Nanobody design against a helix-turn-helix transcriptional regulator

A helical surface rich in alanine offers a binder little to grip: its methyl groups make low relief, and few side chains can form hydrogen bonds. That was the problem posed by this site on a helix-turn-helix transcriptional regulator from Actinomycetota, where an alanine-rich helix lay beside a second helix bearing leucine and glutamine. All structures and binding outcomes here were computed, and none was measured.

Target sequence: MPTDSLGTAIRAARAAHGLSLQQVAERAGCSPGYVHKLEMDRVRTPSPRVLAGLAEALGLPYDQLMGAAGYEPLATAPTPPAMPGAIKRYSNAHIVKLLEEVQRELAAIRELLATTIRVQ

Starting nanobody: QVQLVESGGGLVQAGGSLRLSCAASGSISSILGMGWYRQAPGKQRDFLAVINSRGSSAYADSVKGRFTISRDNAKNTAYLQMNSLKVEDTAVYYCAALRRGYFGFQYWGQGTQVTVSS

The two are predicted to dock like this:
């Protein structure tokens, strides 16, 4: 399906949440005028801090907001160093699998801590 | 999963009016808001309006004052009332819906043709 601009997506999400420019601006740590300019696609380099606040306020994925604003994807790998024992490069599929394993382990730790605290 | 079905498109004289309907079915609770877009041949798709279940709405500047979005929650249906139609309003009109927690409009209808003749 076609992709909306950053500004259109922000405006539509804000209206659908029933939030004013001022309410969103307070959550994002910026002025209502800045939110308005964002919604009109008039901000060339939107602040990552403001985009993080907008993602939280509007329930939107931060990485997708950053991508729509023109920021480089996190998966861009630097050139490997010319050192012995070079760091192995991972494909996106392998990275996702490793992240899922870490998330499962963190979830298990969280459950163990919650059980220990509660049983007292 | 959500299905969106548009109706009400057709041929109308310039200066006339037309009402589009969009019925939503399926996982209705996942819908944060319903909206309308249009696409004329050779042009980018244009956002027109969006509305939530409480009646909060927003419009594109190009249609403000001529188009009105509304919603019947009992029928899970959104409407686009289009008045004072111009030849420039000729396009395929798409219903779309925002999914909670997702970027942009995630659900789309098939489109309905609106043709405004002079």
């Amino acid at each position: 399906m076609p992709t909306d601009s950053l500004g259109t997506a922000i405006r539509a999400a804000r209206a659908a949440h029933g939030l004013s420019l001022q309410q969103v601006a307070e959550r994002a740590g910026c002025s209502p005028g800045y939110v308005h300019k964002l919604e009109m696609d008039r901000v060339r380099t939107p602040s990552p801090r403001v985009l993080a606040g907008l993602a939280e306020a509007l329930g939107l994925p931060y990485d997708q907001l950053m991508g729509a604003a023109g920021y480089e994807p996190l998966a861009t790998a630097p050139t490997p160093p010319a050192m012995p024992g070079a760091i192995k490069r991972y494909s996106n599929a392998h990275i996702v699998k490793l992240l899922e394993e870490v998330q499962r382990e963190l979830a298990a730790i969280r459950e163990l801590l919650a059980t220990t605290i509660r049983v007292q | 999963q959500v299905q969106l079905v548009e109706s009400g498109g057709g041929l109308v004289q310039a200066g006339g009016s037309l009402r589009l309907s969009c019925a939503a079915s399926g996982s209705i609770s996942s819908i944060l808001g319903m909206g309308w877009y249009r696409q004329a041949p050779g042009k980018q798709r244009d956002f027109l309006a969006v509305i939530n279940s409480r009646g909060s709405s927003a419009y594109a500047d190009s249609v403000k004052g001529r188009f009105t979005i509304s919603r019947d929650n009992a029928k899970n249906t959104a409407y686009l009332q289009m008045n004072s139609l111009k030849v420039e309003d000729t396009a395929v009109y798409y219903c779309a819906a925002l999914r909670r927690g997702y970027f942009g409009f995630q659900y789309w209808g098939q489109g309905t043709q609106v043709t405004v003749s002079s």

Numbering runs sequentially along each chain and follows no antibody scheme. In the starting model, the binder's Leu32 in CDR1, Val50, Asn52 and Ser56 in CDR2, and Leu98 and Phe105 in CDR3 lined the target's helix from Ala12 to His17. The binder's Phe103 reached across to the second helix. From the framework, Phe47 met the target's Thr8 and Arg11, Tyr37 hydrogen-bonded to Asp4, and Arg45 and Trp108 touched the N-terminus. Every substitution below was made in the binder, on the best design so far.

Variant 1. Benchmarked against the starting design, the variant with leucine 98 to isoleucine and phenylalanine 103 to tyrosine was predicted to bind about equally well. Both CDR3 residues kept their partners on the target: Ala12 for position 98, and Ala9, Gln64, Leu65 and Ala68 for position 103. The binder's Asn52 gained a hydrogen bond to the backbone of the target's Ala15, without evident benefit. These conservative substitutions apparently preserved the nonpolar packing, and neither was kept.

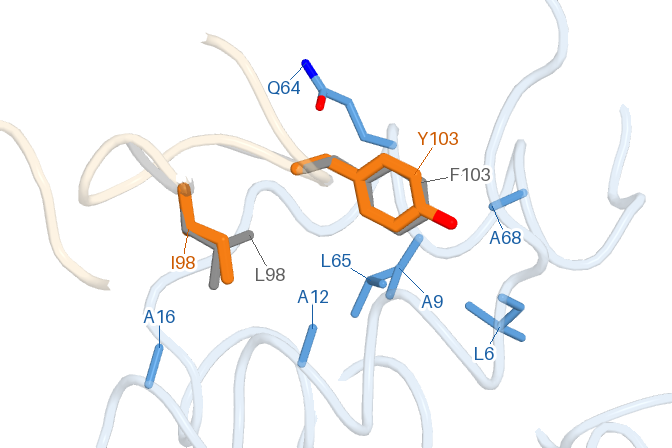
Leucine 98 to isoleucine and phenylalanine 103 to tyrosine near the target's Ala9, Ala12, Gln64 and Leu65, with old side chains gray, new ones orange and target residues blue. Only one of the repeated predictions is pictured each time, with dashes for its possible hydrogen bonds; only those that persist from model to model count as bonds in the text.

Variant 2. With tyrosine 102 to leucine and phenylalanine 105 to isoleucine installed, the nanobody was predicted to be a far inferior binder. In CDR3, Tyr102 had only grazed the target's Gly59, Leu60 and Pro61, while Phe105 had rested on Ala12. The variant could not be placed reliably and was dropped. The rings may have covered the shallow surface or supported the loop, but their roles could not be separated.

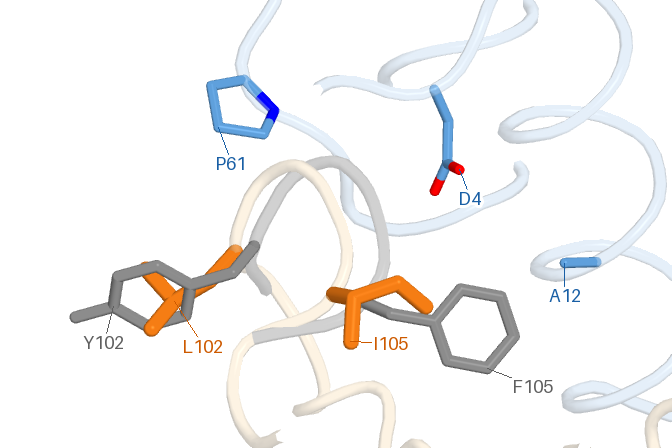
Tyrosine 102 to leucine and phenylalanine 105 to isoleucine, overlaid on the earlier pose, with the target's Asp4, Ala12 and Pro61.

Variant 3. Serine 56 to tyrosine was predicted to leave binding roughly unchanged. This CDR2 serine had hydrogen-bonded to the backbone of the target's Ala15, whereas the tyrosine lay against Gly18, just past the end of the helix. Trading a hydrogen bond for a little packing seemed to be an even exchange, and the starting design stayed.

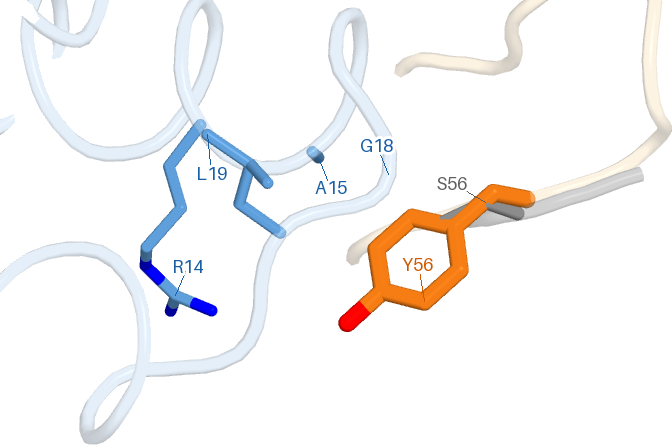
Serine 56 to tyrosine beside the target's Arg14, Ala15, Gly18 and Leu19.

Variant 4. Once the binder acquired leucine 98 to glutamate, the complex was expected to be much less stable. Leu98 had sat against the target's Ala12, and with glutamate no dependable pose emerged. A carboxylate pressed onto alanine methyl groups would lose its water without gaining a partner, which could explain why isoleucine had been tolerated and glutamate was not. Leucine was retained.

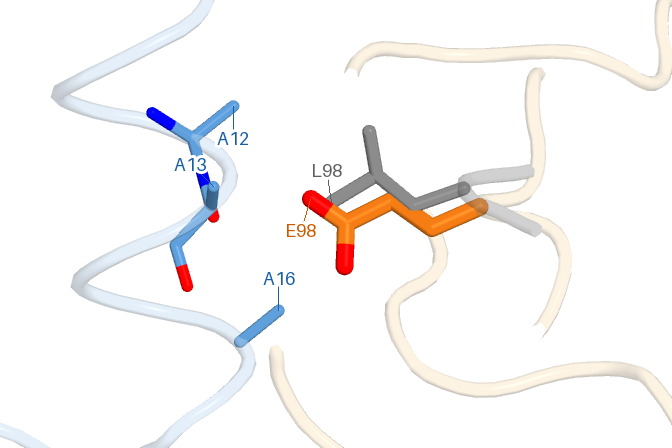
Leucine 98 to glutamate, overlaid on the earlier pose, facing the target's Ala12, Ala13 and Ala16.

Variant 5. After leucine 32 to tyrosine and asparagine 52 to tryptophan, the binder showed a large loss in predicted affinity. Leu32 had contacted the target's Ala16 and His17, and Asn52 had both touched Ala16 and hydrogen-bonded to its backbone. The variant had no convincing placement. Two larger side chains may have crowded the end of the helix, and tryptophan could not reproduce the geometry of the amide's hydrogen bond. The pair was discarded.

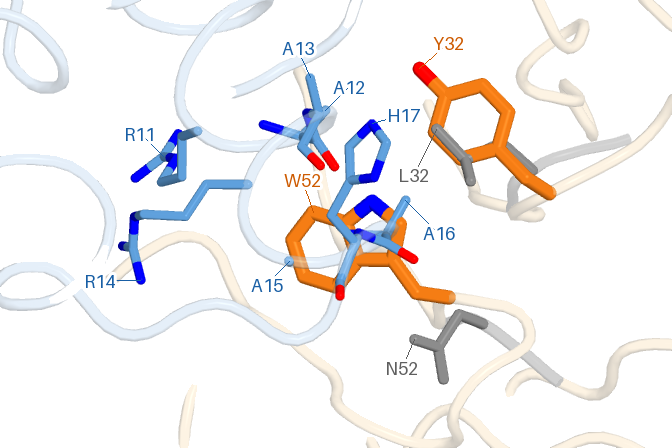
Leucine 32 to tyrosine and asparagine 52 to tryptophan, overlaid on the earlier pose, along the target's Arg11 to His17.

Variant 6. In a word, the prediction for leucine 32 to tyrosine with serine 56 to asparagine was better. Tyr32 kept the contacts with the target's Ala16 and His17, perhaps covering them more broadly, and Asn56 exchanged the Ala15 hydrogen bond for contact with Gly18. Elsewhere, the backbone of the binder's Phe103 gained a hydrogen bond to the target's Gln64. Neither substitution could be credited alone, but the acceptance of Tyr32 pointed to Trp52 as the likelier problem in variant 5. This became the best design so far.

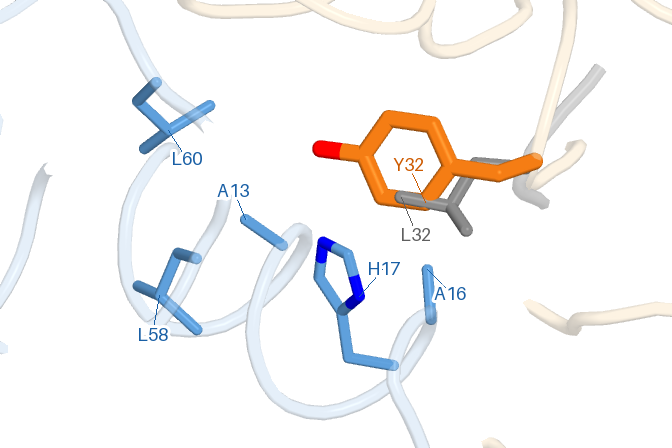
Leucine 32 to tyrosine near the target's Ala13, Ala16, His17, Leu58 and Leu60.

Variant 7. Measured against that design in the model, the variant with tyrosine 32 to aspartate and phenylalanine 103 to tyrosine ranked far lower for predicted binding. Tyr32 had covered the target's Ala16 and His17, while Phe103 had sat among Leu6, Ala9, Gln64, Leu65 and Ala68. No trustworthy pose remained. Since Tyr103 had been tolerated in variant 1, suspicion fell on the short, charged Asp32, which would poorly replace a nonpolar cover. Neither substitution was kept.

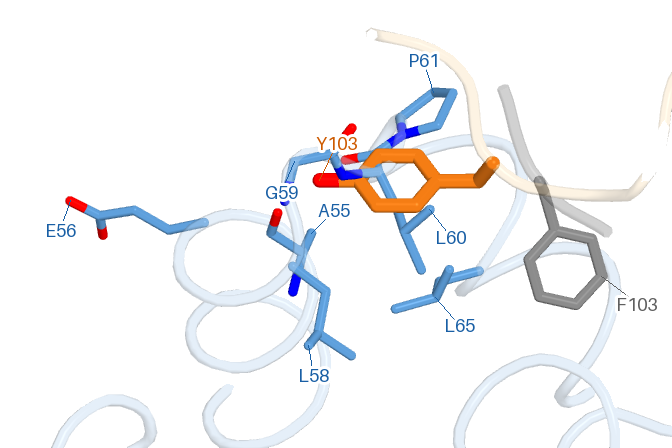
Phenylalanine 103 to tyrosine, overlaid on the earlier pose, near the target's Gly59, Leu60, Pro61 and Leu65.

Variant 8. With alanine 58 to tryptophan and tyrosine 59 to histidine in CDR2, the nanobody was predicted to be a superior binder. Ala58 had scarcely reached the target's Arg11 and Ala15, whereas Trp58 spread over Thr8, Arg11 and Ala12. Tyr59 had brushed Arg11, and His59 made no consistent contact. A broad indole is well suited to lying across small residues and an arginine's aliphatic stem, so it was the more plausible source of the gain, though it was not tested alone. Both substitutions were carried forward.

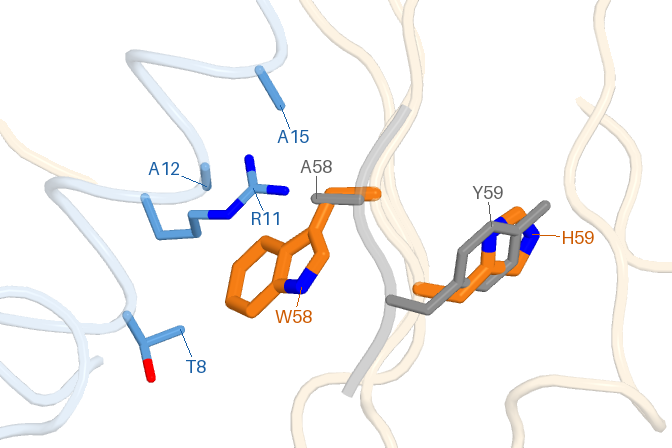
Alanine 58 to tryptophan and tyrosine 59 to histidine beside the target's Thr8, Arg11, Ala12 and Ala15.

Variant 9. Leucine 98 to valine with glycine 101 to asparagine was predicted to bind far more loosely than the best design so far. By then Leu98 only skimmed the target's Ala12, Ala13 and Ala16, and Gly101 lightly touched Gly59 and Pro61. Such faint contacts did not explain why the variant lacked a reliable pose. Valine may have left a gap, or CDR3 may have needed glycine's backbone freedom. The pair was dropped.

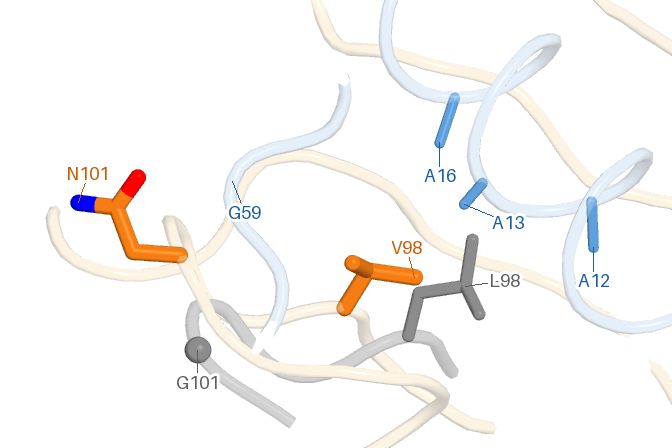
Leucine 98 to valine and glycine 101 to asparagine near the target's Ala12, Ala13, Ala16 and Gly59.

Variant 10. Given leucine 98 to tryptophan and glycine 101 to isoleucine, the complex was expected to be much less stable. The light contacts with the target's alanines and its Gly59 loop gave way to an uncertain placement. Added bulk at either position could have held CDR3 off the surface. This variant and the previous one both removed Gly101, a possible common cause, but both also changed Leu98. The original residues stayed.

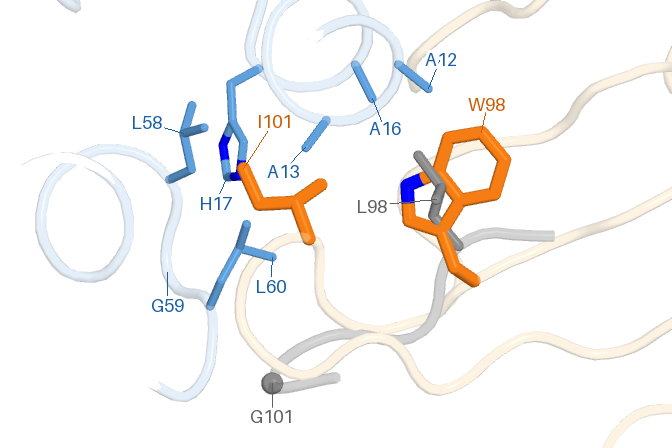
Leucine 98 to tryptophan and glycine 101 to isoleucine, overlaid on the earlier pose, near the target's Ala12, Ala16, His17 and Gly59.

Variant 11. After phenylalanine 103 to arginine and phenylalanine 105 to tyrosine, predicted affinity fell sharply. Phe103 had occupied a largely nonpolar patch formed by the target's Leu6, Ala9, Leu60, Gln64, Leu65 and Ala68, and Phe105 had covered Ala12. The variant could not be positioned with confidence and was dropped. Burying a guanidinium among leucines seemed the larger liability, although the new hydroxyl at 105 might also have contributed.

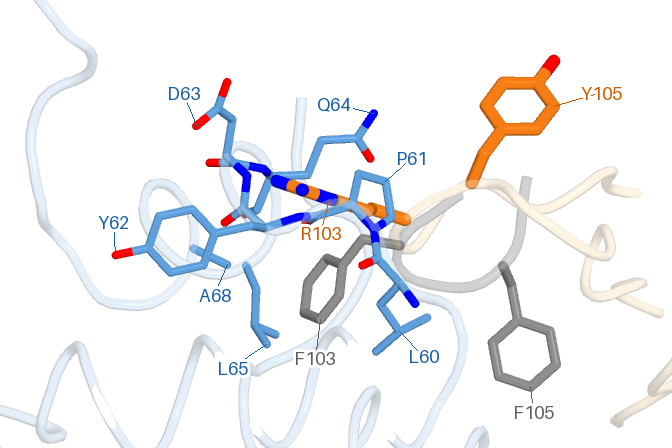
Phenylalanine 103 to arginine and phenylalanine 105 to tyrosine, overlaid on the earlier pose, with the target's Leu60 to Leu65 and Ala68.

Variant 12. For phenylalanine 103 to leucine alone, the predicted verdict on binding was better. Leu103 retained the target's Ala9, Leu60, Gln64 and Leu65, along with the backbone hydrogen bond to Gln64, but no longer reached Leu6 or Ala68. The gain despite these lost contacts suggested that a branched aliphatic side chain fitted between the helices more comfortably than a rigid ring. This became the best design so far.

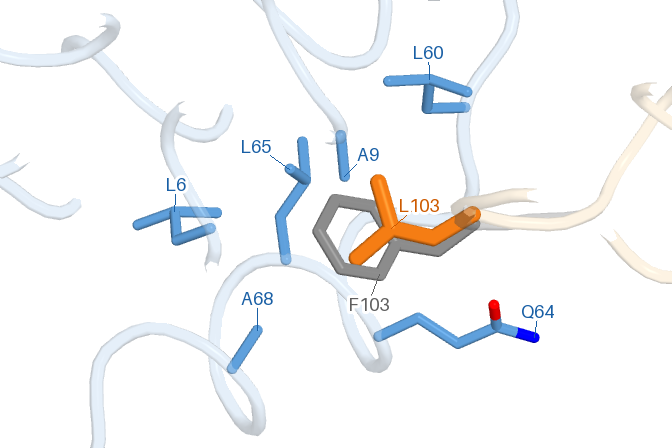
Phenylalanine 103 to leucine among the target's Leu6, Ala9, Leu60, Gln64, Leu65 and Ala68.

Variant 13. Compared with that design, the glycine 33 to serine variant ranked far lower for predicted binding. Gly33, in CDR1, had just grazed the target's Ala16. Ser33 pressed against it and hydrogen-bonded to its backbone, but the nanobody adopted a different pose. Even a small side chain may have been too much for the original arrangement, and the new bond did not compensate. Glycine was retained.

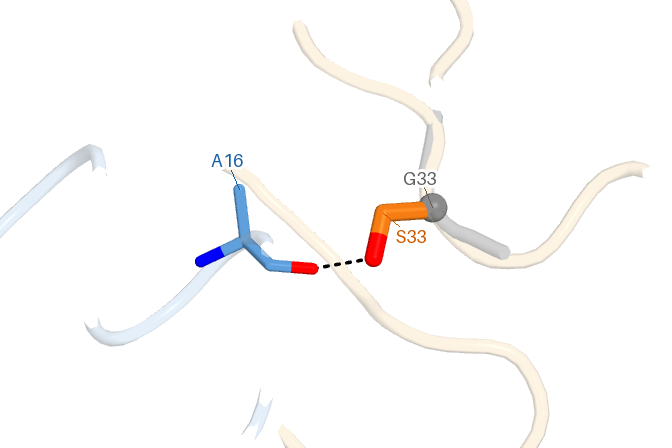
Glycine 33 to serine at the target's Ala16, with the old binder overlaid on the new pose.

Variant 14. With arginine 54 to aspartate, the nanobody was predicted to be a roughly equivalent binder. Arg54, in CDR2, had hydrogen-bonded to the backbone of the target's His17, and Asp54 made no lasting contact. Tolerance of both a lost bond and a reversed charge suggested an exposed position where water could serve equally well. The substitution was not kept.

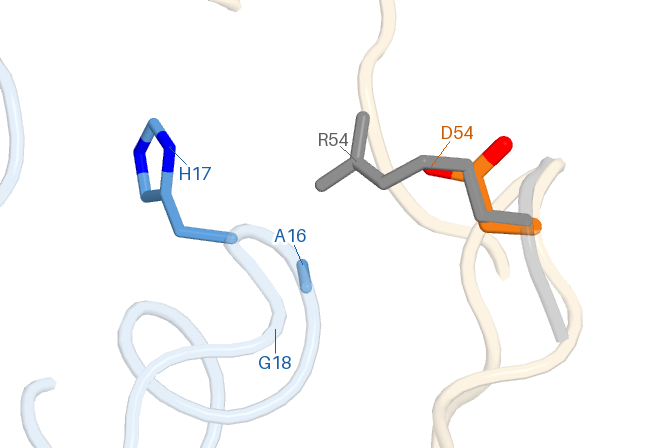
Arginine 54 to aspartate near the target's Ala16, His17 and Gly18.

Variant 15. Arginine 54 to glutamine was predicted to be hard to distinguish from the best design so far. Gln54 likewise lost the bond to the target's His17 and found no regular partner. With positive, negative and neutral residues faring alike, this position appeared to contribute little. Arginine stayed.

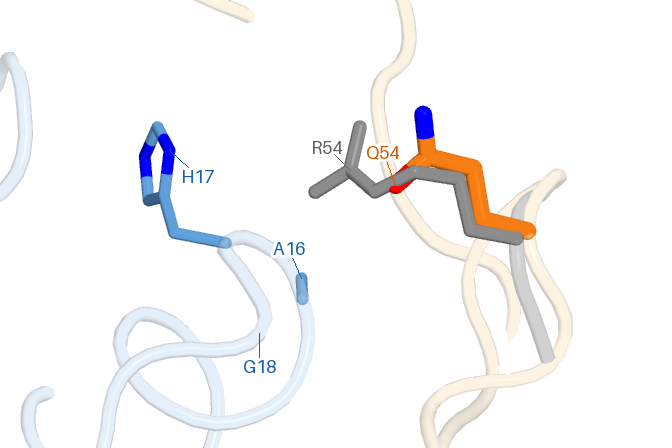
Arginine 54 to glutamine near the target's Ala16, His17 and Gly18.

Variant 16. With the reversions tryptophan 58 to alanine and leucine 103 to phenylalanine, the complex was expected to be much less stable. Ala58 gave up the packing across the target's Thr8, Arg11 and Ala12, only brushing Arg11 and Ala15. Phe103 regained Leu6 and Ala68, lost Leu60 and kept its backbone bond to Gln64. The drop exceeded the gain from Leu103 in variant 12, suggesting that Trp58 mattered too. Neither reversion was kept.

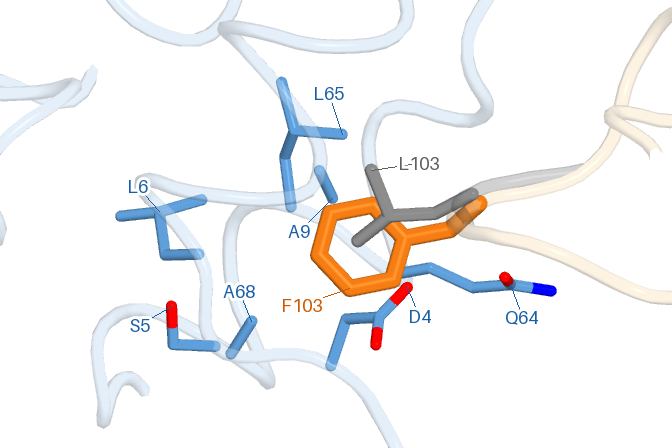
Leucine 103 to phenylalanine among the target's Leu6, Ala9, Gln64, Leu65 and Ala68.

The best design overall was variant 12, carrying Tyr32, Asn56, Trp58, His59 and Leu103. It was predicted to bind far better than the starting design, with a confidently modelled interface.

Final nanobody: QVQLVESGGGLVQAGGSLRLSCAASGSISSIYGMGWYRQAPGKQRDFLAVINSRGNSWHADSVKGRFTISRDNAKNTAYLQMNSLKVEDTAVYYCAALRRGYLGFQYWGQGTQVTVSS

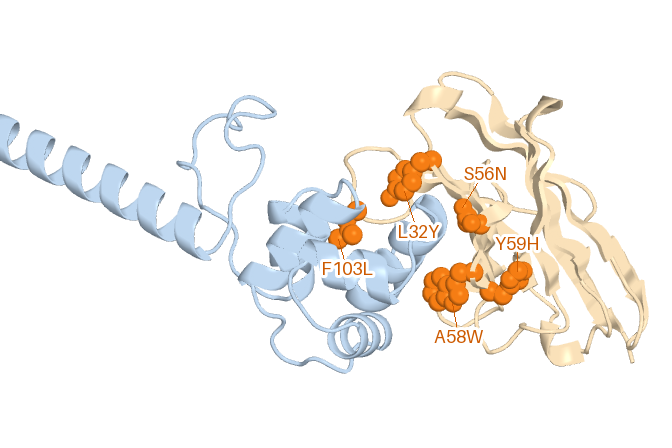
The final complex, with the target pale blue, the binder pale orange and the side chains that differ from the start as orange spheres.

The predictions favored close nonpolar coverage of this target, edged with hydrogen bonds. At binder position 103, leucine was preferred to phenylalanine for the patch around the target's Ala9, Leu60 and Leu65. The best design laid Trp58 across the target's Thr8, Arg11 and Ala12, Tyr32 over Ala16 and His17, and Val50 and Phe105 on Ala12, with a medium-sized aliphatic residue nearby at 98. The binder's Asn52 bonded to the Ala16 backbone and Tyr37 to Asp4, while framework residues Phe47 and Trp108 supplied further packing. Positions 54 and 56 accepted varied side chains.

The predictions most directly disfavored glutamate at binder position 98 and serine in place of Gly33. Paired substitutions also argued, less certainly, against charge at 32 or 103, bulk at 52, and replacing Gly101 or the rings at 102 and 105. Throughout, a snug fit to the shallow helices appeared to count for more than an extra contact or hydrogen bond.